Mutating a nanobody against a small heat shock protein domain

The target is an SHSP domain-containing protein from an unclassified member of candidate division Zixibacteria: MFDLRFAPHFIRFNNANTVWPDVDISETADNYLFKFEIPGMLKDDIKIWLENKTLTVSGEKKIPDNSERLIAERNFGKFERSFKLPETVDRDKVSAELVDGVLAITLLKVKVASEISIN

The starting binder is a nanobody of 112 residues: EVQLVESGGGLVQAGGSLRLSCVASGITGNFDFLAWYRQPPGNERDWVATILGSGTDYADSVKGRFTVSRDNAKNTLYLQMNSLEPEDTATYYCWDQVRPIWGQGTLVTVSS

The two are predicted to dock like this:
Amino acid sequence: MFDLRFAPHFIRFNNANTVWPDVDISETADNYLFKFEIPGMLKDDIKIWLENKTLTVSGEKKIPDNSERLIAERNFGKFERSFKLPETVDRDKVSAELVDGVLAITLLKVKVASEISIN
Amino acid sequence: EVQLVESGGGLVQAGGSLRLSCVASGITGNFDFLAWYRQPPGNERDWVATILGSGTDYADSVKGRFTVSRDNAKNTLYLQMNSLEPEDTATYYCWDQVRPIWGQGTLVTVSS
Repeated sequence: MFDLRFAPHFIRFNNANTVWPDVDISETADNYLFKFEIPGMLKDDIKIWLENKTLTVSGEKKIPDNSERLIAERNFGKFERSFKLPETVDRDKVSAELVDGVLAITLLKVKVASEISIN
Repeated sequence: EVQLVESGGGLVQAGGSLRLSCVASGITGNFDFLAWYRQPPGNERDWVATILGSGTDYADSVKGRFTVSRDNAKNTLYLQMNSLEPEDTATYYCWDQVRPIWGQGTLVTVSS
């Protein structure tokens, strides 16, 4: 239950994981929209892959150099989140924008498939 | 605390049908980005079906035989399994991809 896309050295004992970055997902007639909160990151720090119906968003937020953190509540380090997408996503029509620390990934939908009846 | 509990598993003859349920408790908000996975004995966990809002998809091995659906009023995800084969024998897991949280699983055994 523990080994989907995690770093190779971690085993988790329950479903209550600390998972970051946070994401909101919304849907319209024409698309799905994923919004990830990743303040302080640049485009070059982030990788977005869509392979085998899986959207993967990964990156690394480096800890600032040369200072001791007396309180350490912010998320730093490597992250990876993966999402299994439905067939309605057009894998050739995906776009991403990073504005004000929010990564917005837009996934356009394909035309609705029709079942062909055998008469 | 959010929990997912699967039910509806059991022993069934090949060609038979089962309906699995996954009930979520402690959820605030929608139960909209979900999947079913299964783990055959001695094997890795395999993807079975996905639902995201209005969209669905299925693994090739179950397409046409299995149907995923949900009832958001009951915070319940369903998997209708028809024309079951011995190769469908596995522990079936409900997966909320966003939180994310796995259920504890329900065993399905299909006898030949």

The site on the target includes strand residues V23, I25, E27, Y32 and E80 to K84, along with loop residues V19, K53, L85 to T88 and K109. The nanobody's CDR2 lies against target E27, Y32, K53, P86 and E87, while its CDR3 meets V19, R81 and K84. Numbering runs sequentially along each chain, without an antibody scheme.

The structures and binding effects described here may be plausible, but all are computed and none is measured. Each mutant is compared with the parent, meaning the best design so far, and all mutations are in the binder.

L52I, in CDR2, is predicted to bind worse. Like leucine, isoleucine packs on target Y32 and P86 and hydrogen bonds to Y32 through its backbone. Binder Q97 gains contact with target F83, while binder D57 loses a hydrogen bond to the backbone of target E87. These small changes do not clearly explain the result.

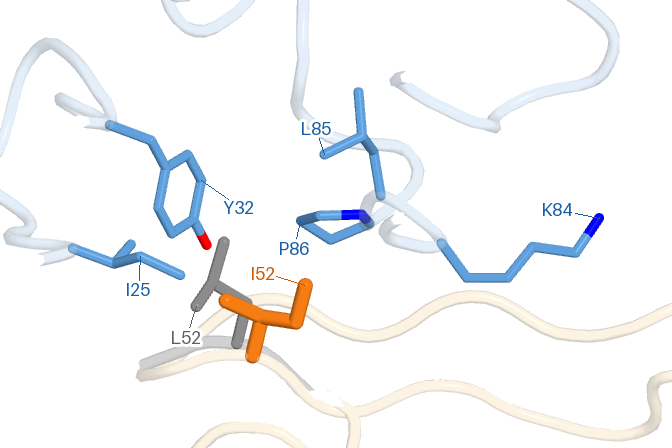
L52I near target Y32 and P86, with the old side chain in gray, the new one in orange and target residues in blue. Only one of the repeated predictions is pictured each time, with dashes for its possible hydrogen bonds; the text follows the consensus of the predictions, so the two can differ.

G55Y+P100L is predicted to bind far worse. In the parent, the backbone of G55 in CDR2 hydrogen bonds to target Y32, and P100 in CDR3 rests on target V19. The mutant cannot be placed on the target with confidence. A ring may be hard to fit where glycine sat, but either mutation could be responsible.

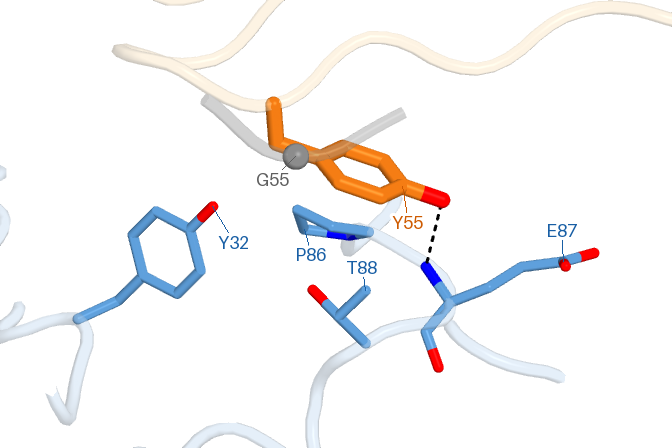
G55Y beside target Y32, P86, E87 and T88.

F33Q leaves predicted binding about the same. This CDR1 phenylalanine packs on target I25, F34, F83 and K84, whereas glutamine makes no lasting contact. Binder K63 gains a salt bridge to target E87 and binder Q97 reaches target F83, though binder D57 loses its bond to the E87 backbone. Either the gains compensate, or the ring contributes less than its contacts suggest.

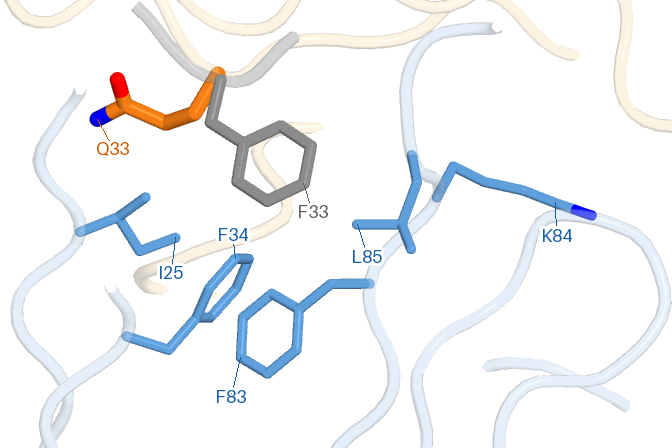
F33Q facing target I25, F34, F83 and K84.

T56R, in CDR2, is predicted to improve binding and becomes the parent. Threonine shares a backbone-to-backbone hydrogen bond with target E87, while arginine only grazes target P86, E87 and T88. No salt bridge appears, and the contacts leave the gain unexplained.

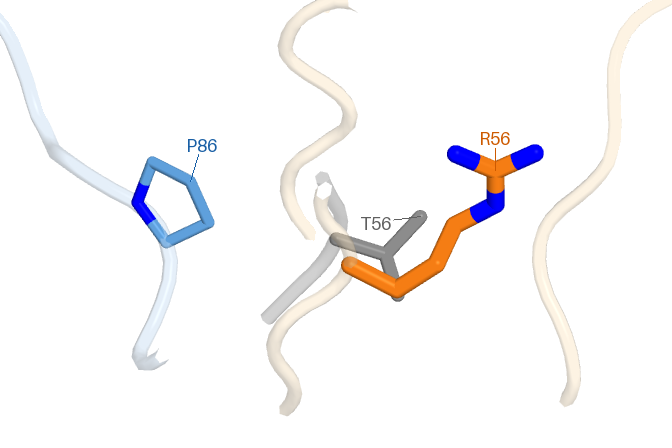
T56R near target P86.

With G53A, predicted binding is much weaker. This CDR2 glycine hardly meets target E27, but alanine presses against it. Binder L52 loses the contact with target F34 that it has in this parent, and binder D57 loses its bond to the backbone of target E87. The loop may need glycine's flexibility, or may lack room for even a methyl group.

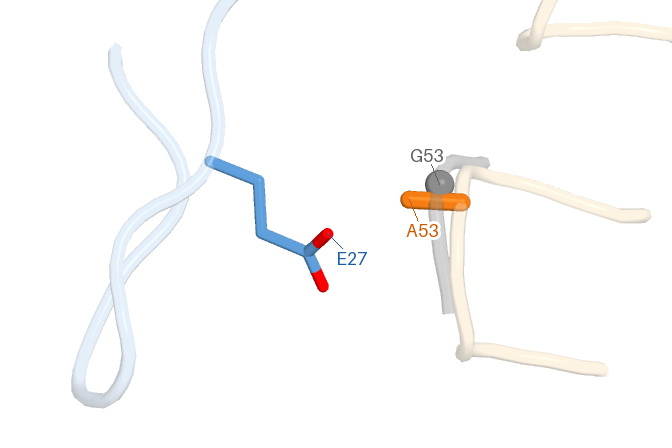
G53A next to target E27.

F33V+L52I ranks higher, and both mutations are carried forward. Valine keeps only the contact with target I25. Isoleucine holds on to target Y32 and P86 and trades F34 for L85. Binder R56 makes the backbone bond to target E87 and framework W47 reaches target K53, while binder D57 loses its bond to the E87 backbone. Since L52I alone ranked lower in the starting design, its effect seems to depend on its surroundings, perhaps on the room left by a smaller residue 33.

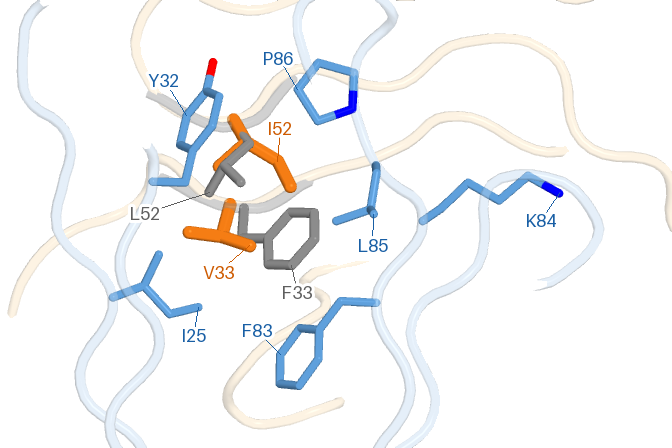
F33V+L52I near target I25, Y32, L85 and P86, with the old binder laid onto the new pose.

V33G+Q97D greatly reduces predicted binding. Glycine gives up the contact with target I25, which binder I52 now touches. In CDR3, Q97 packs on target F83 and K84 and hydrogen bonds to the K84 backbone, but the shorter aspartate keeps only F83. Losing that bond is a likely cost, although the two mutations cannot be separated here.

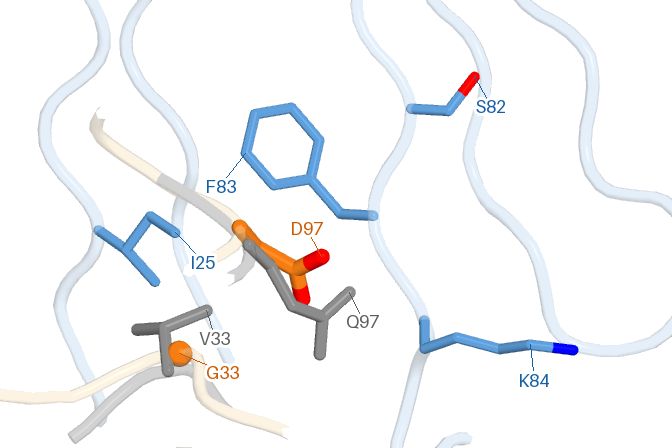
V33G+Q97D facing target I25, F83 and K84.

The reversion I52L is predicted to bind worse. Leucine retains target Y32 and P86 but swaps L85 back for F34, and binder T50 gains contact with target K84. This isolates position 52: in the parent carrying V33 and R56, isoleucine is preferred, possibly because its branching fits better against target L85.

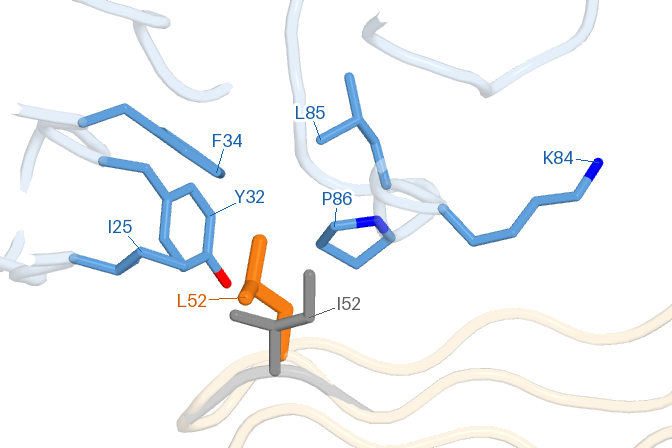
I52L among target Y32, F34, L85 and P86.

Predicted binding is improved by D32N+P100Q, which becomes the new parent. Residue 32 in the binder's CDR1 has no steady contact before or after, and glutamine 100 rests on target V19 as proline did. The visible change is at binder T50, which now packs on target K84 and hydrogen bonds to its backbone. Removing a charge or freeing the CDR3 backbone might help the binder settle, but neither mutation can take the credit alone.

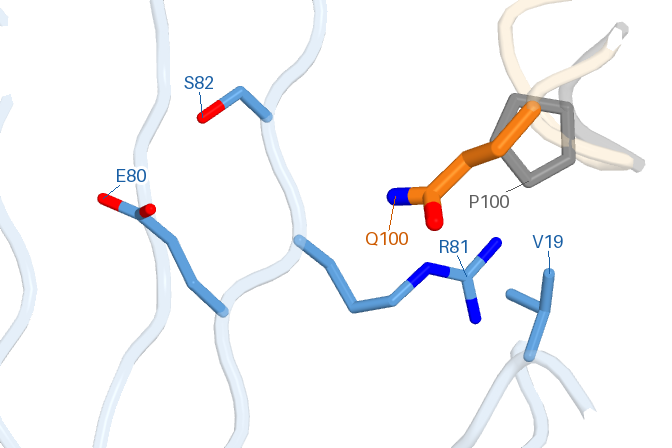
P100Q near target V19, E80, R81 and S82.

D57E, in CDR2, ranks lower. Both acids form a salt bridge with target K53, pack on K53, P86 and E87, and sit close to the like charge of E87. The contacts do not distinguish them, though the longer glutamate may fit less comfortably between the opposite charges.

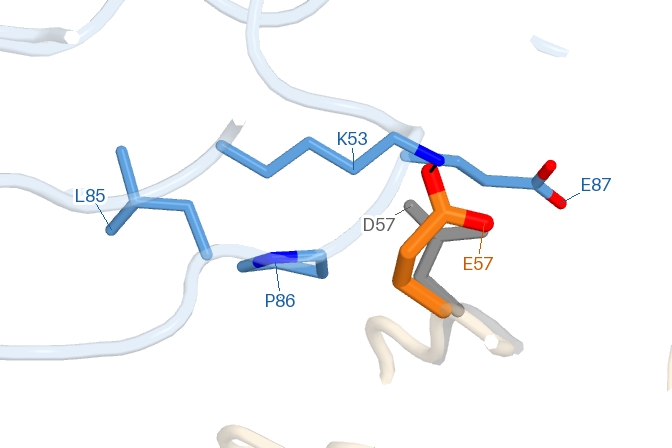
D57E with target K53, P86 and E87.

I52H is predicted to impair binding severely. Isoleucine lies on a largely nonpolar patch formed by target Y32, L85 and P86, and with histidine the model finds no reliable binding position. A flat, polar ring is probably a poor match for that surface.

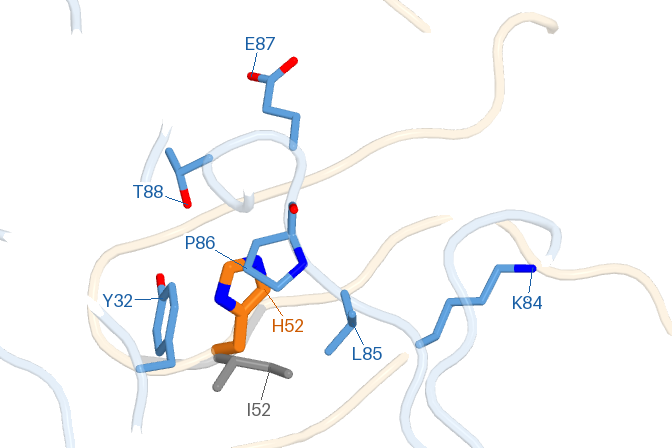
I52H near target Y32, L85 and P86, with the mutant laid onto the parent's pose.

For G55L+R56Y, predicted binding is weaker. Leucine packs on target Y32, P86, E87 and K109, but glycine's backbone bond to Y32 is gone. Tyrosine only brushes target P86 and lacks arginine's backbone bond to E87, and binder D57 stops packing on target K53. The added packing apparently does not repay the lost backbone bonds, whichever mutation is to blame.

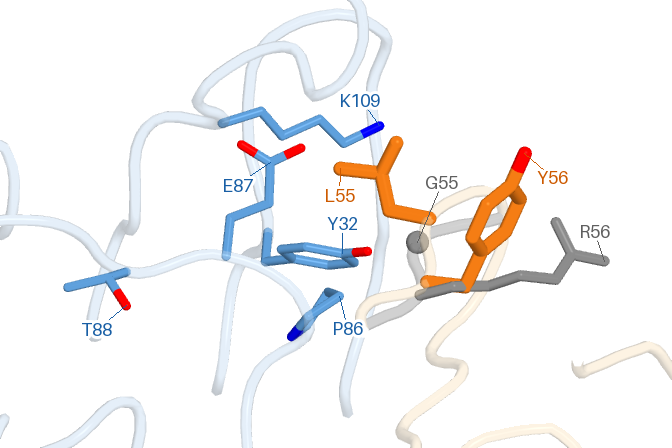
G55L+R56Y beside target Y32, P86, E87 and K109.

I52L+D57Y ranks far lower. No dependable pose emerges to compare with the parent's, where I52 packs on target Y32, L85 and P86 and D57 pairs with target K53. I52L alone was a smaller setback in an earlier parent, which suggests that replacing the acid with a bulky, uncharged ring adds to the damage.

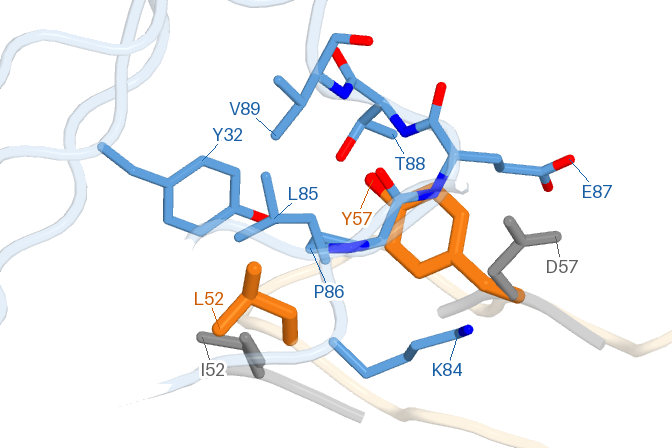
I52L+D57Y near target Y32, L85, P86 and E87, with the mutant laid onto the parent's pose.

G53R+D57A is predicted to bind much worse. The binder shifts, leaving arginine with no steady contact, even with target E27, and alanine just brushing target L108. The salt bridge to target K53 disappears, as do binder W47's packing on K53 and binder I52's backbone bond to target Y32. Losing either the glycine or the acid could plausibly unseat CDR2.

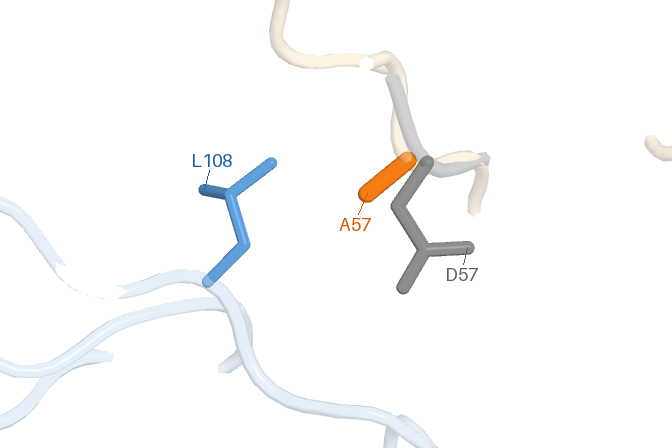
D57A near target L108, with the old binder laid onto the new pose.

G55N reduces predicted binding. In place of glycine's backbone bond, asparagine hydrogen bonds to target Y32 and K109 and packs on Y32, P86 and T88. Binder D57 and Q100 also gain hydrogen bonds, to the target's E87 backbone and R81 respectively. However, binder R56 loses its backbone bond to E87, and binder T50 no longer packs on target K84. As with the other mutants at 55, a side chain may disturb a loop shape that glycine allows.

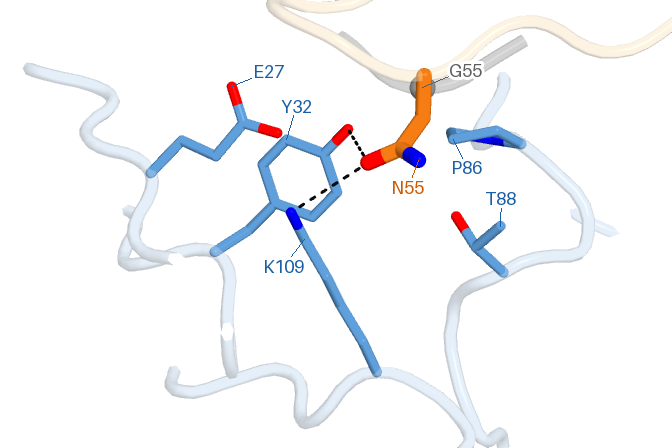
G55N among target Y32, P86, T88 and K109.

D57I ranks much lower. Isoleucine packs on target K53 and L85 but cannot form the salt bridge, and the binder moves. Binder W47 loses target K53, T50 loses its bond to the target K84 backbone, and I52 loses target L85. A new salt bridge from binder K63 to target E87 does not make up for this. The aspartate appears to hold the surrounding interface in register.

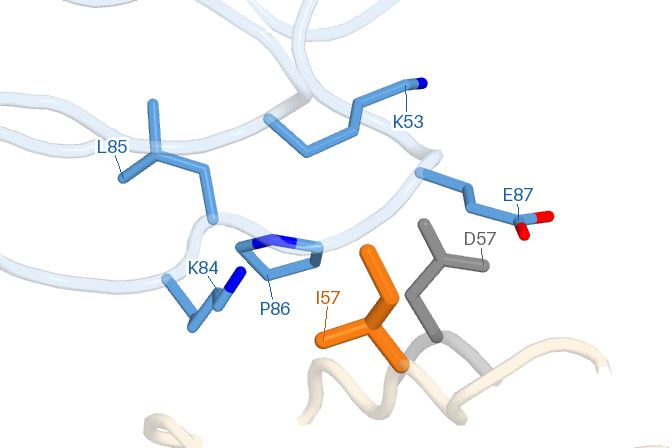
D57I with target K53, L85, P86 and E87.

Predicted binding is far weaker with Q97E. Glutamate stays on target F83 but loses both the packing on K84 and the hydrogen bond to its backbone. Binder W47, T50 and I52 also lose contacts with target K53, K84 and L85, respectively. Glutamine and glutamate are nearly the same size, so chemistry is the likely cause: an amide can donate a hydrogen bond to a backbone carbonyl, and a carboxylate cannot. The same reasoning fits the earlier aspartate.

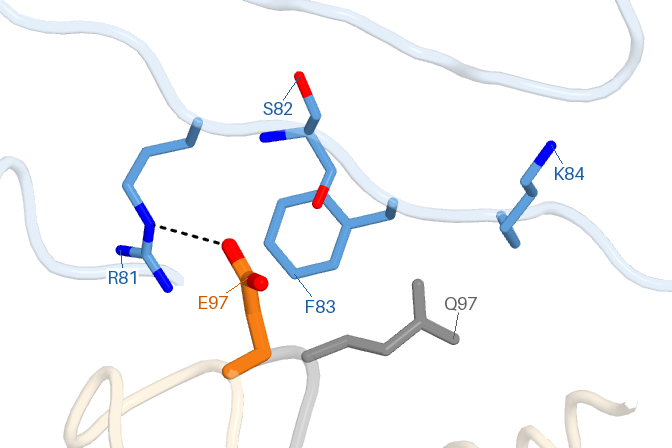
Q97E beside target F83 and K84.

V98M, in CDR3, is predicted to bind worse. Methionine keeps valine's backbone bond to target R81 and adds packing on V23, I25 and F83, while binder V33 also reaches target F83. The contacts alone would suggest a gain. Valine's preference for an extended backbone may matter more than the extra packing.

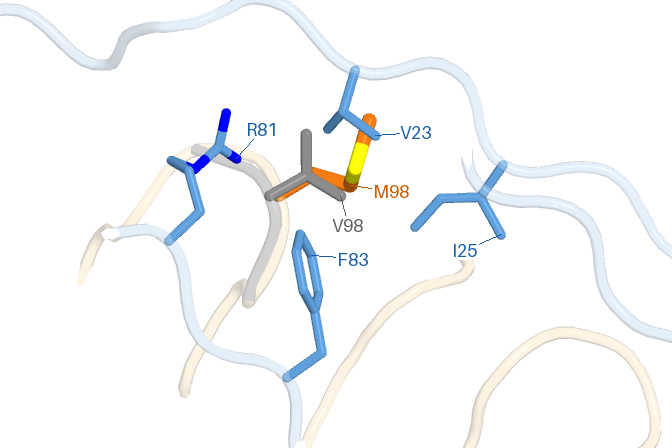
V98M near target V23, I25, R81 and F83.

With G29S+R56I, predicted binding is essentially unchanged, and the parent stays. Residue 29 in CDR1 makes no steady contact in either form. Isoleucine 56 keeps the backbone bond to target E87, while binder Q97 loses its packing on target K84. This suggests that position 56 does not need a positive charge.

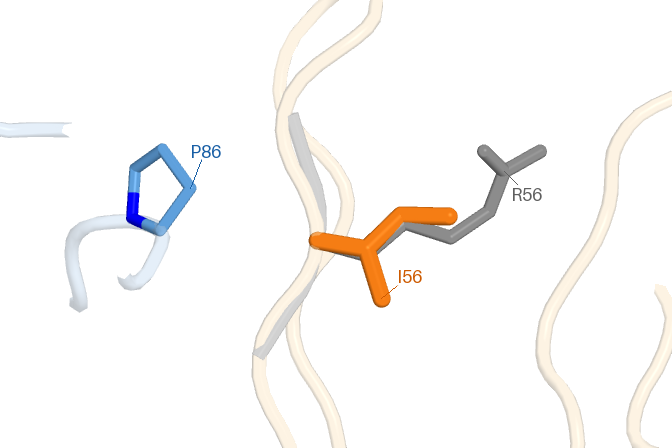
R56I near target P86.

The best design overall carries D32N+F33V+L52I+T56R+P100Q. It is predicted to bind far better than the start, with a confidently modelled interface: EVQLVESGGGLVQAGGSLRLSCVASGITGNFNVLAWYRQPPGNERDWVATIIGSGRDYADSVKGRFTVSRDNAKNTLYLQMNSLEPEDTATYYCWDQVRQIWGQGTLVTVSS

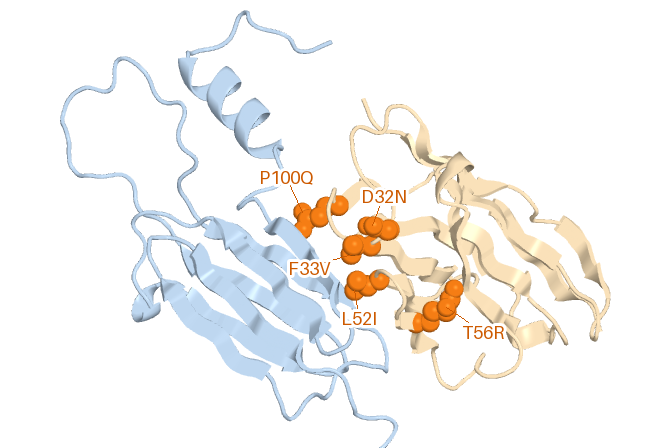
The final complex, with the target in pale blue, the binder in pale orange and the side chains that differ from the start as orange spheres.

For this target, the predictions favor a binder that pairs with exposed backbone from K84 to E87 and packs closely beside it. In CDR2, that means isoleucine at 52 against target Y32, L85 and P86, together with valine at CDR1 position 33 against target I25. It also means aspartate at 57 for the salt bridge to target K53, and glycine at 53 and 55. Binder T50 and S54 bond to the target's K84 backbone and E27, and W47 packs on target K53 and K84, though none of these was varied. Position 56 bonds to target E87 through its backbone and appears to accept arginine or isoleucine.

In CDR3, the predictions favor glutamine at 97, bonded to the target K84 backbone, and valine at 98, whose backbone meets target R81. Q100 against target V19 is favored together with binder N32, their separate effects being unknown. The changes to avoid are an acid at 97, histidine at 52, a longer or uncharged residue at 57, and side chains at 53 or 55. Extra contacts alone are a poor guide here, since several mutants add packing and still rank lower.